User: The target is the VirK protein from Enterobacterales.

Target sequence: MFFAKRFFKENRMSSFFGMKKVVFTALLCSLSHYSFAYPLNTLSDVKRELDKGERLNLTIDLTQCANPDTGATGTMKGGLVINAYLIRPDGSLAFADTRQTVTNENKPVAQILRYRSKDEYTITFSMRLFSLPDWQPTGNAAQYDCTINKAIKFYSHD

Starting minibinder: DDDDEVDWPEMEEAIQEAVEFLEDLALALGNDPTRLARLARFVEREFGFDEAFALMSKRQLRRVKRRLLERTSNPTLREIFAELMEERIAAA

All structures and binding effects here are model predictions, so experiments might show something different.

The first step changes R to P at position 35, where the binder's arginine rests against target W135. If this were the only difference, would binding remain the same?

Expert: No, predicted binding increases greatly, making this the running best. Proline, in helix 2, keeps the W135 contact. That ring may prefer a nonpolar neighbor to a long, charged one.

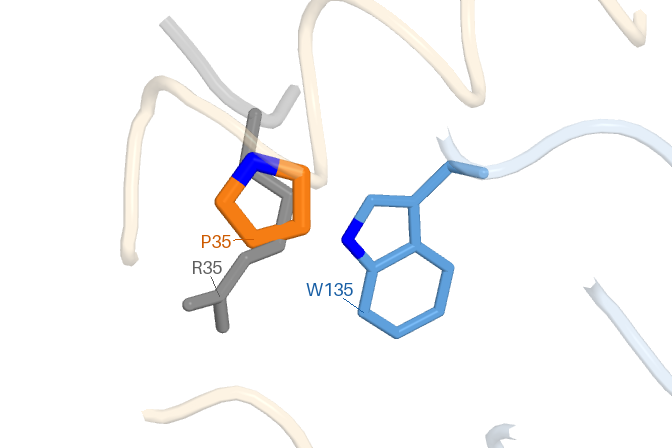
R to P at position 35 beside target W135, with the old side chain gray, the new one orange and target residues blue. Dashes in these pictures mark polar contacts in a single prediction; a bond that most other predictions lack is treated as absent in the text.

User: Binder A28 touches target A96 and D97, and binder F42 touches target R128, F130 and P137. Does A to S at position 28, with F to L at position 42, compromise binding?

Expert: Yes, severely, in the prediction. Serine adds hydrogen bonds to target T98, but leucine loses R128 and the pose shifts. Burying a polar group or removing the ring could each be responsible.

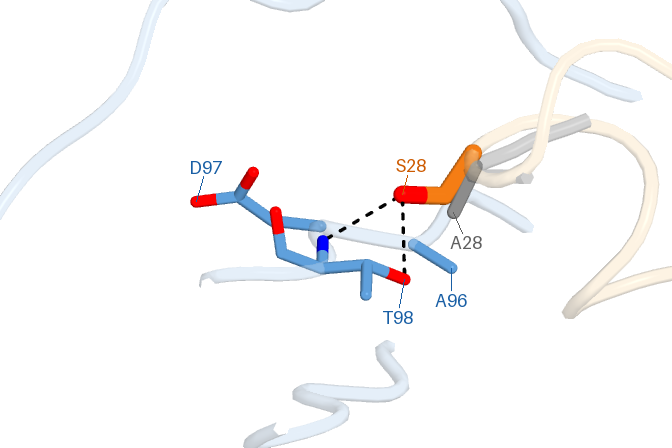
A to S at position 28, near target A96, D97 and T98.

User: Binder L25 meets target I112, and binder R38 meets target D134 and W135. Does L to Y at position 25, with R to K at position 38, help or hurt?

Expert: It helps predicted binding, and both mutations join the running best. The old contacts remain, while tyrosine reaches target F130 and lysine hydrogen-bonds to the backbone of target P133. Fuller packing and the new bond may both contribute.

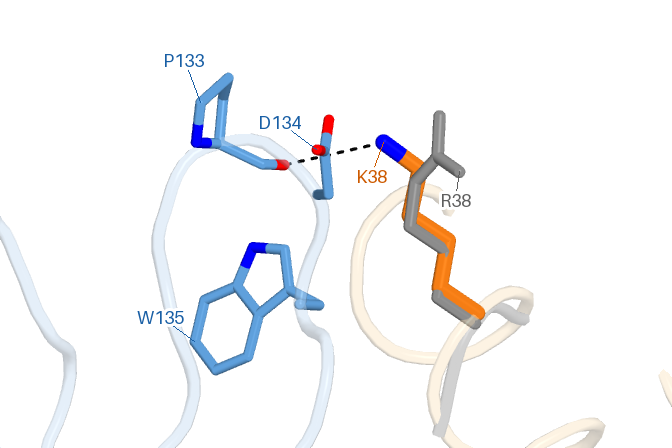
R to K at position 38 near target P133, D134 and W135, with the old binder overlaid on the new pose.

User: Binder D7 pairs backbones with target F7, and binder Y25 lies against target I112 and F130. Does D to F at position 7, with Y to F at position 25, outperform the running best?

Expert: No, it is predicted to underperform. Position 25 keeps both partners, but position 7 loses its backbone hydrogen bond and the pose shifts. The loop may be the problem, though the missing hydroxyl could also matter.

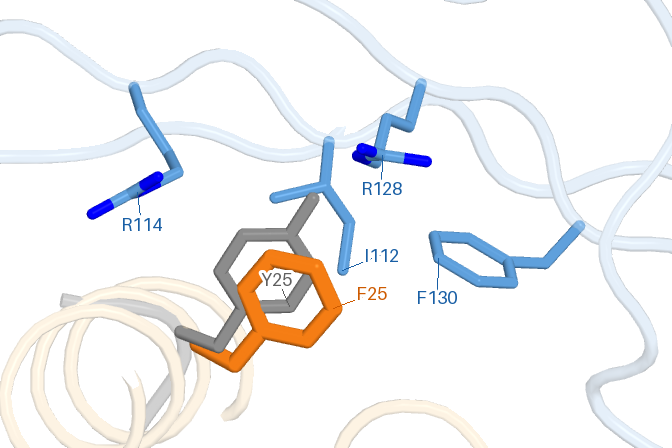
Y to F at position 25, near target I112, R114, R128 and F130.

User: Binder E20 forms a salt bridge with target R88, and binder P35 touches target W135. Can you tell me whether E to H at position 20, with P to V at position 35, damages the interface?

Expert: Yes, binding is expected to suffer. Valine still touches W135, while histidine replaces the salt bridge with a hydrogen bond. Losing the charge is a plausible cause, but neither mutation is isolated.

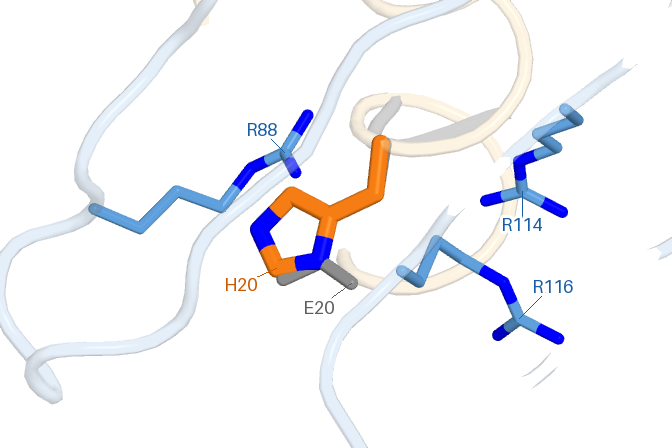
E to H at position 20, near target R88, R114 and R116.

User: Binder D24, in helix 1, forms salt bridges with target R88 and R114. Say what D to M at position 24 does to the interaction.

Expert: It loosens the predicted interaction drastically, leaving no reliable pose. Neutral methionine cannot balance the two arginines, which suggests that the aspartate is an anchor.

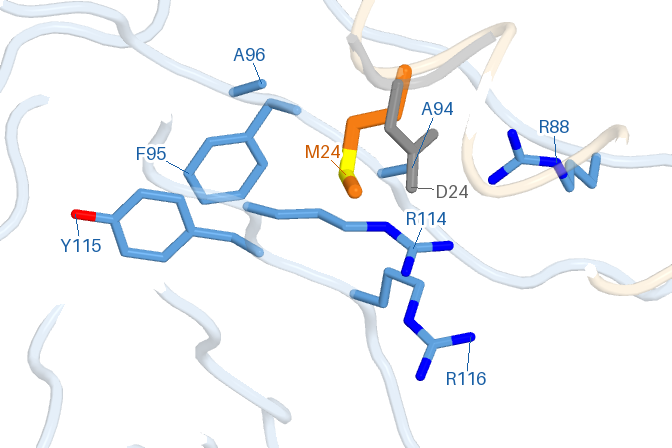
D to M at position 24, overlaid on the earlier pose near target R88, R114 and R116.

User: Binder F47, in helix 2, only grazes target F7. With F to Y at position 47 as the sole difference, would binding remain the same?

Expert: No, predicted binding decreases. Tyrosine makes no lasting target contact. Its hydroxyl may be unwelcome here, but such a faint contact explains little.

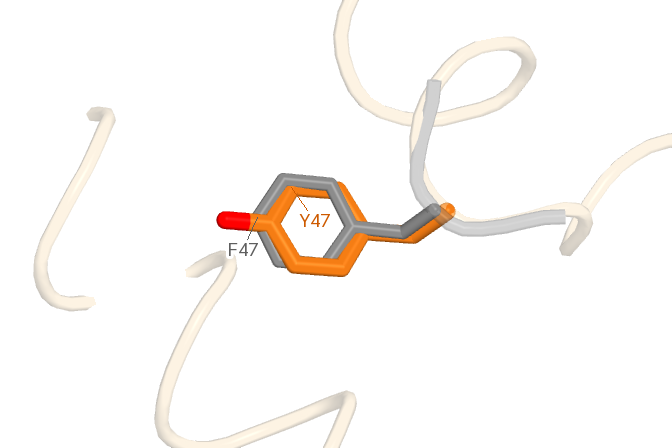
F to Y at position 47, with no target residue near enough to show.

User: Binder F21, in helix 1, lies against target R114 and R128. Does F to Y at position 21 compromise binding?

Expert: No, it roughly matches the running best in the prediction and is not kept. Tyrosine holds R114 but loses R128, so that second contact seems dispensable.

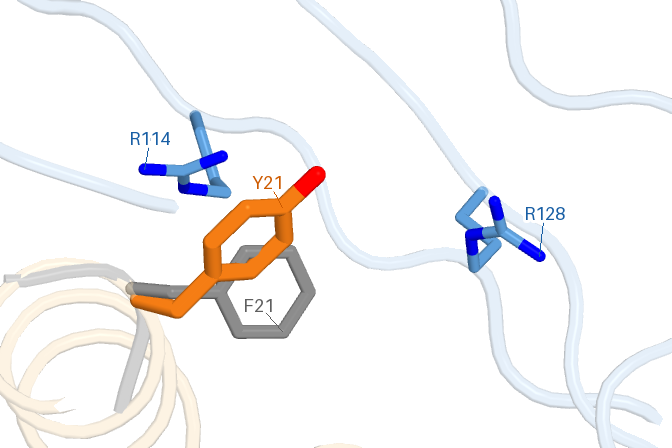
F to Y at position 21, near target R114 and R128.

User: Binder F49, in helix 3, rests on target F7. Does F to Y at position 49 help or hurt?

Expert: It hurts computed binding. The contact with target F7 is lost, perhaps because a hydroxyl fits poorly in this nonpolar spot.

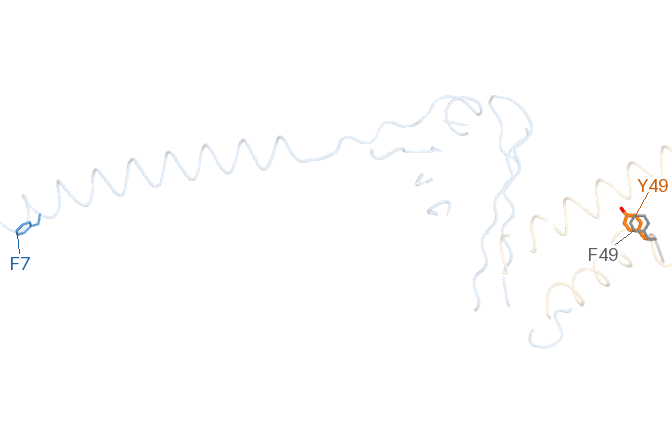
F to Y at position 49, near target F7.

User: Binder D24 bridges target R88 and R114, while binder R45 brushes target Q136. Does D to Y at position 24, with R to N at position 45, outperform the running best?

Expert: No, it is predicted to do far worse, with no dependable pose. The asparagine may contribute, but the result echoes methionine at 24 and again points to the missing carboxylate.

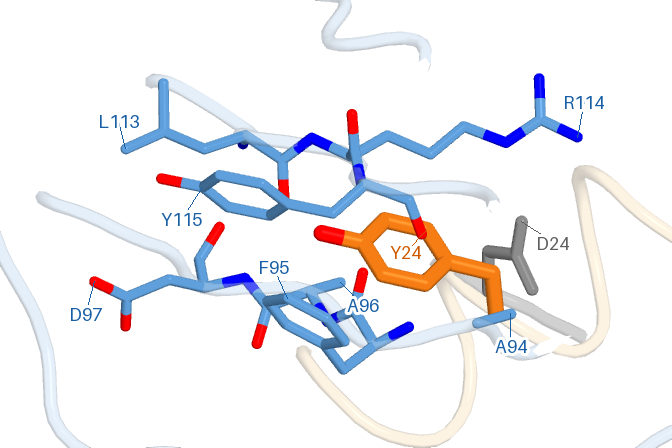
D to Y at position 24, overlaid on the earlier pose near target F95, A96 and R114.

User: Binder E23, in helix 1, also forms a salt bridge with target R88. Can you tell me whether E to N at position 23 damages the interface?

Expert: Yes, modelled binding suffers badly. Asparagine loses the bridge and merely skims target L86. It probably lacks the charge and reach that R88 needs.

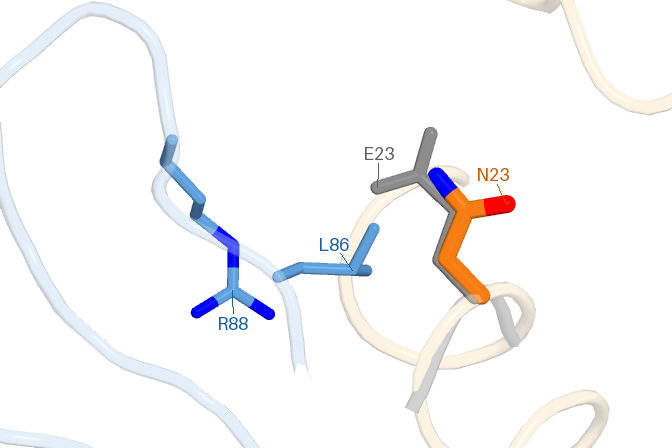
E to N at position 23, near target L86 and R88.

User: Say what F to L at position 47 does to the interaction, given the old ring's faint contact with target F7.

Expert: Nothing notable; the predicted interaction holds, and the running best stays. Leucine lightly touches target F3 and F7, so a nonpolar side chain without a ring seems sufficient.

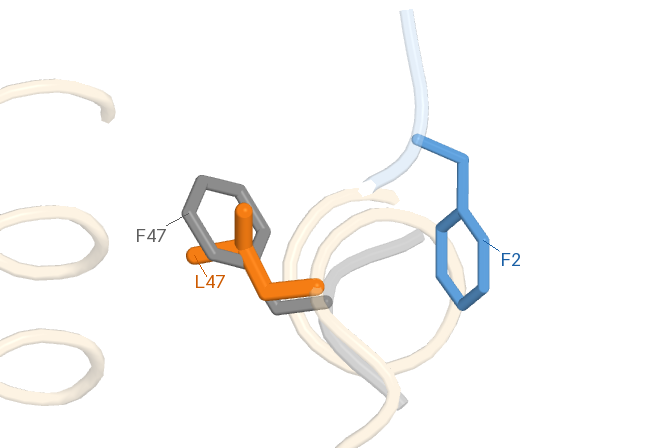
F to L at position 47, near target F2.

User: Binder E20 pairs with target R88, and the binder's loop residue G48 grazes target F3 and F7. With E to Q at position 20 and G to I at position 48, would binding remain the same?

Expert: No, it is predicted to decrease. Glutamine keeps the backbone hydrogen bond to R88 without the salt bridge, and isoleucine finds no stable partner. Either lost charge or a less flexible loop could explain it.

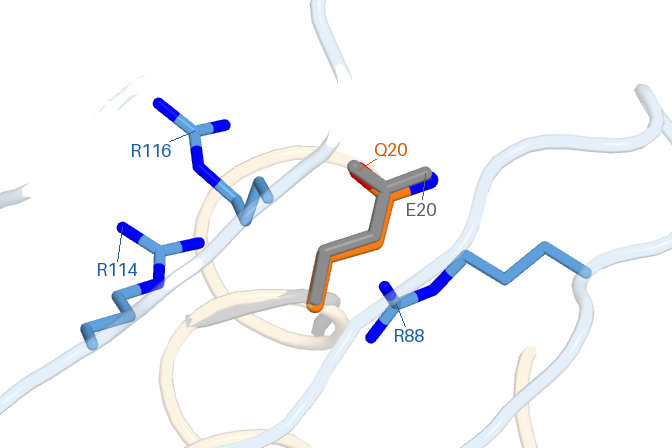
E to Q at position 20, near target R88, R114 and R116.

User: The binder's loop residue V6 touches target F8, and binder E23 pairs with target R88. Does V to F at position 6, with E to I at position 23, compromise binding?

Expert: Yes, predicted binding falls sharply. Phenylalanine loses F8, and isoleucine only brushes target L86. Given the asparagine result, the lost salt bridge probably matters, though the loop mutation may add harm.

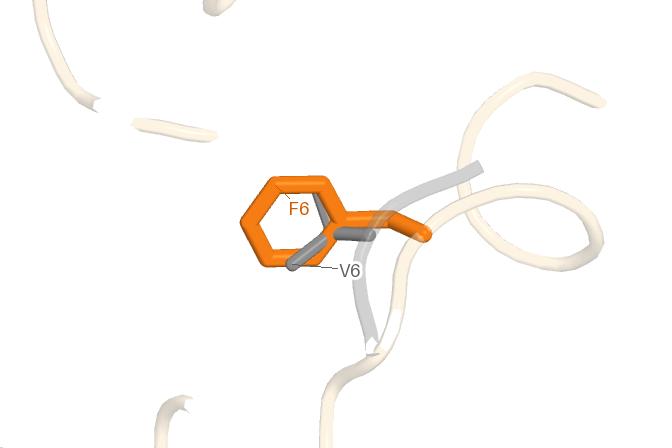
V to F at position 6, with the old binder overlaid on the new pose and no target residue near enough to show.

User: Does F to L at position 21, replacing the ring against target R114 and R128, help or hurt?

Expert: It helps in the prediction and joins the running best. Leucine keeps only R114, the pose shifts, and binder E23 settles against target L86. A smaller side chain may let helix 1 seat better, though the contacts alone don't establish why.

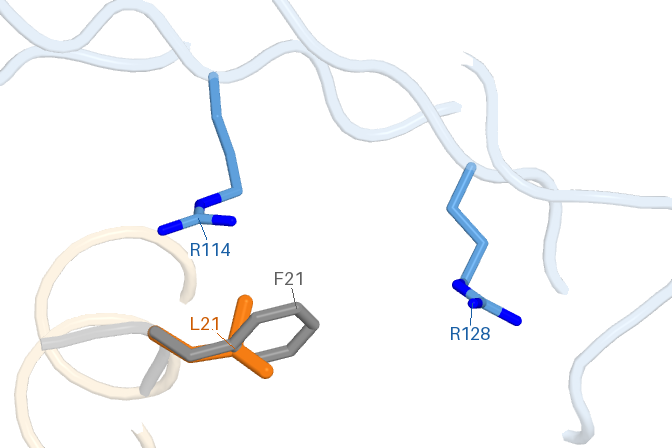
F to L at position 21, near target R114 and R128.

User: Binder E20 now touches target R88 and forms a salt bridge with target R116, while binder L39 meets target F130 and W135. Does E to Q at position 20, with L to F at position 39, outperform the running best?

Expert: No, its computed binding is much weaker. Phenylalanine adds target I112, but the R116 bridge disappears, the pose shifts, and helix 2 loses hydrogen bonds to target P133 and Q136. Crowding, lost charge or both may be responsible.

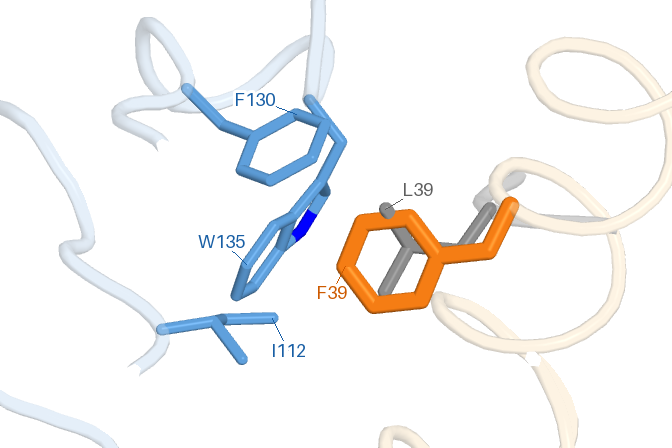
L to F at position 39, near target I112, F130 and W135.

User: Binder L29 touches target T98 and W135, and binder P35 shares that tryptophan. Can you tell me whether L to I at position 29, with P to L at position 35, damages the interface?

Expert: No, binding is expected to hold, and the running best is unchanged. Isoleucine only skims target T98 and I112, while leucine keeps W135. Proline therefore seems replaceable, at least in this pairing.

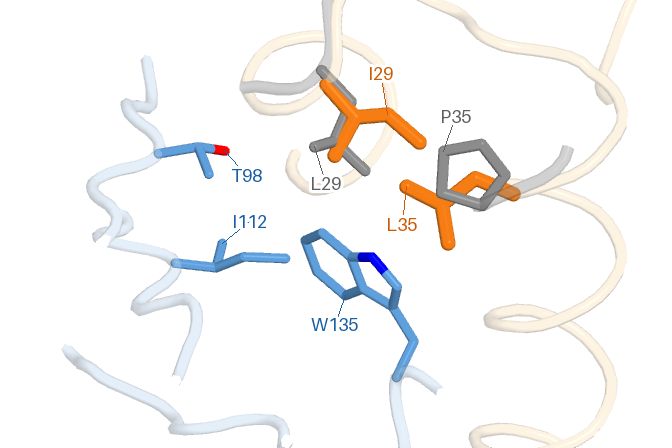
L to I at position 29 and P to L at position 35, near target T98, I112 and W135.

User: Binder L39 sits against target F130 and W135. Say what L to Y at position 39 does to the interaction.

Expert: It greatly loosens the modelled interaction. Tyrosine keeps only F130, the pose shifts, and binder F42 loses its own F130 contact. As may be true of phenylalanine, the ring seems too bulky here.

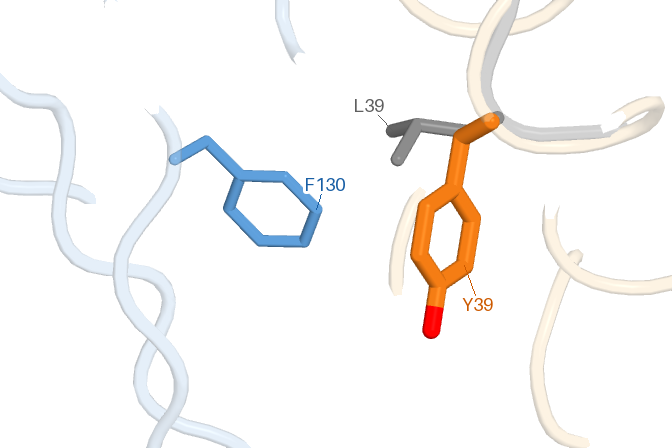
L to Y at position 39 near target F130, with the old binder overlaid on the new pose.

User: Which design ranks best overall?

Expert: The one combining R to P at position 35, L to Y at position 25, R to K at position 38 and F to L at position 21. It is predicted to bind far better than the start, with a confidently modelled interface.

Its sequence: DDDDEVDWPEMEEAIQEAVELLEDYALALGNDPTPLAKLARFVEREFGFDEAFALMSKRQLRRVKRRLLERTSNPTLREIFAELMEERIAAA

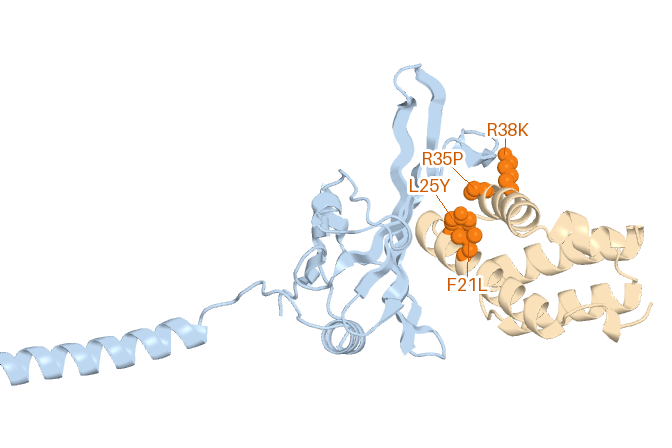
The final complex, with the target pale blue, the binder pale orange and side chains that differ from the start as orange spheres.

User: What does this target want from a binder?

Expert: The predictions favor acidic residues on helix 1, especially E23 and D24 and probably E20, facing the target's R88, R114 and R116. Beside them, they favor leucine at 21 and tyrosine at 25, which spans target I112 and F130, with binder L27, A28 and L29 completing the packing.

On helix 2, they favor proline or possibly leucine at 35, and leucine at 39, against target W135. The best design also has F42 on target F130, K38 and R45 hydrogen-bonding to target P133 and Q136, and E46 paired with target R128.

They disfavor neutralizing the helix 1 acids, placing an aromatic ring at 39, or using tyrosine at 47 or 49.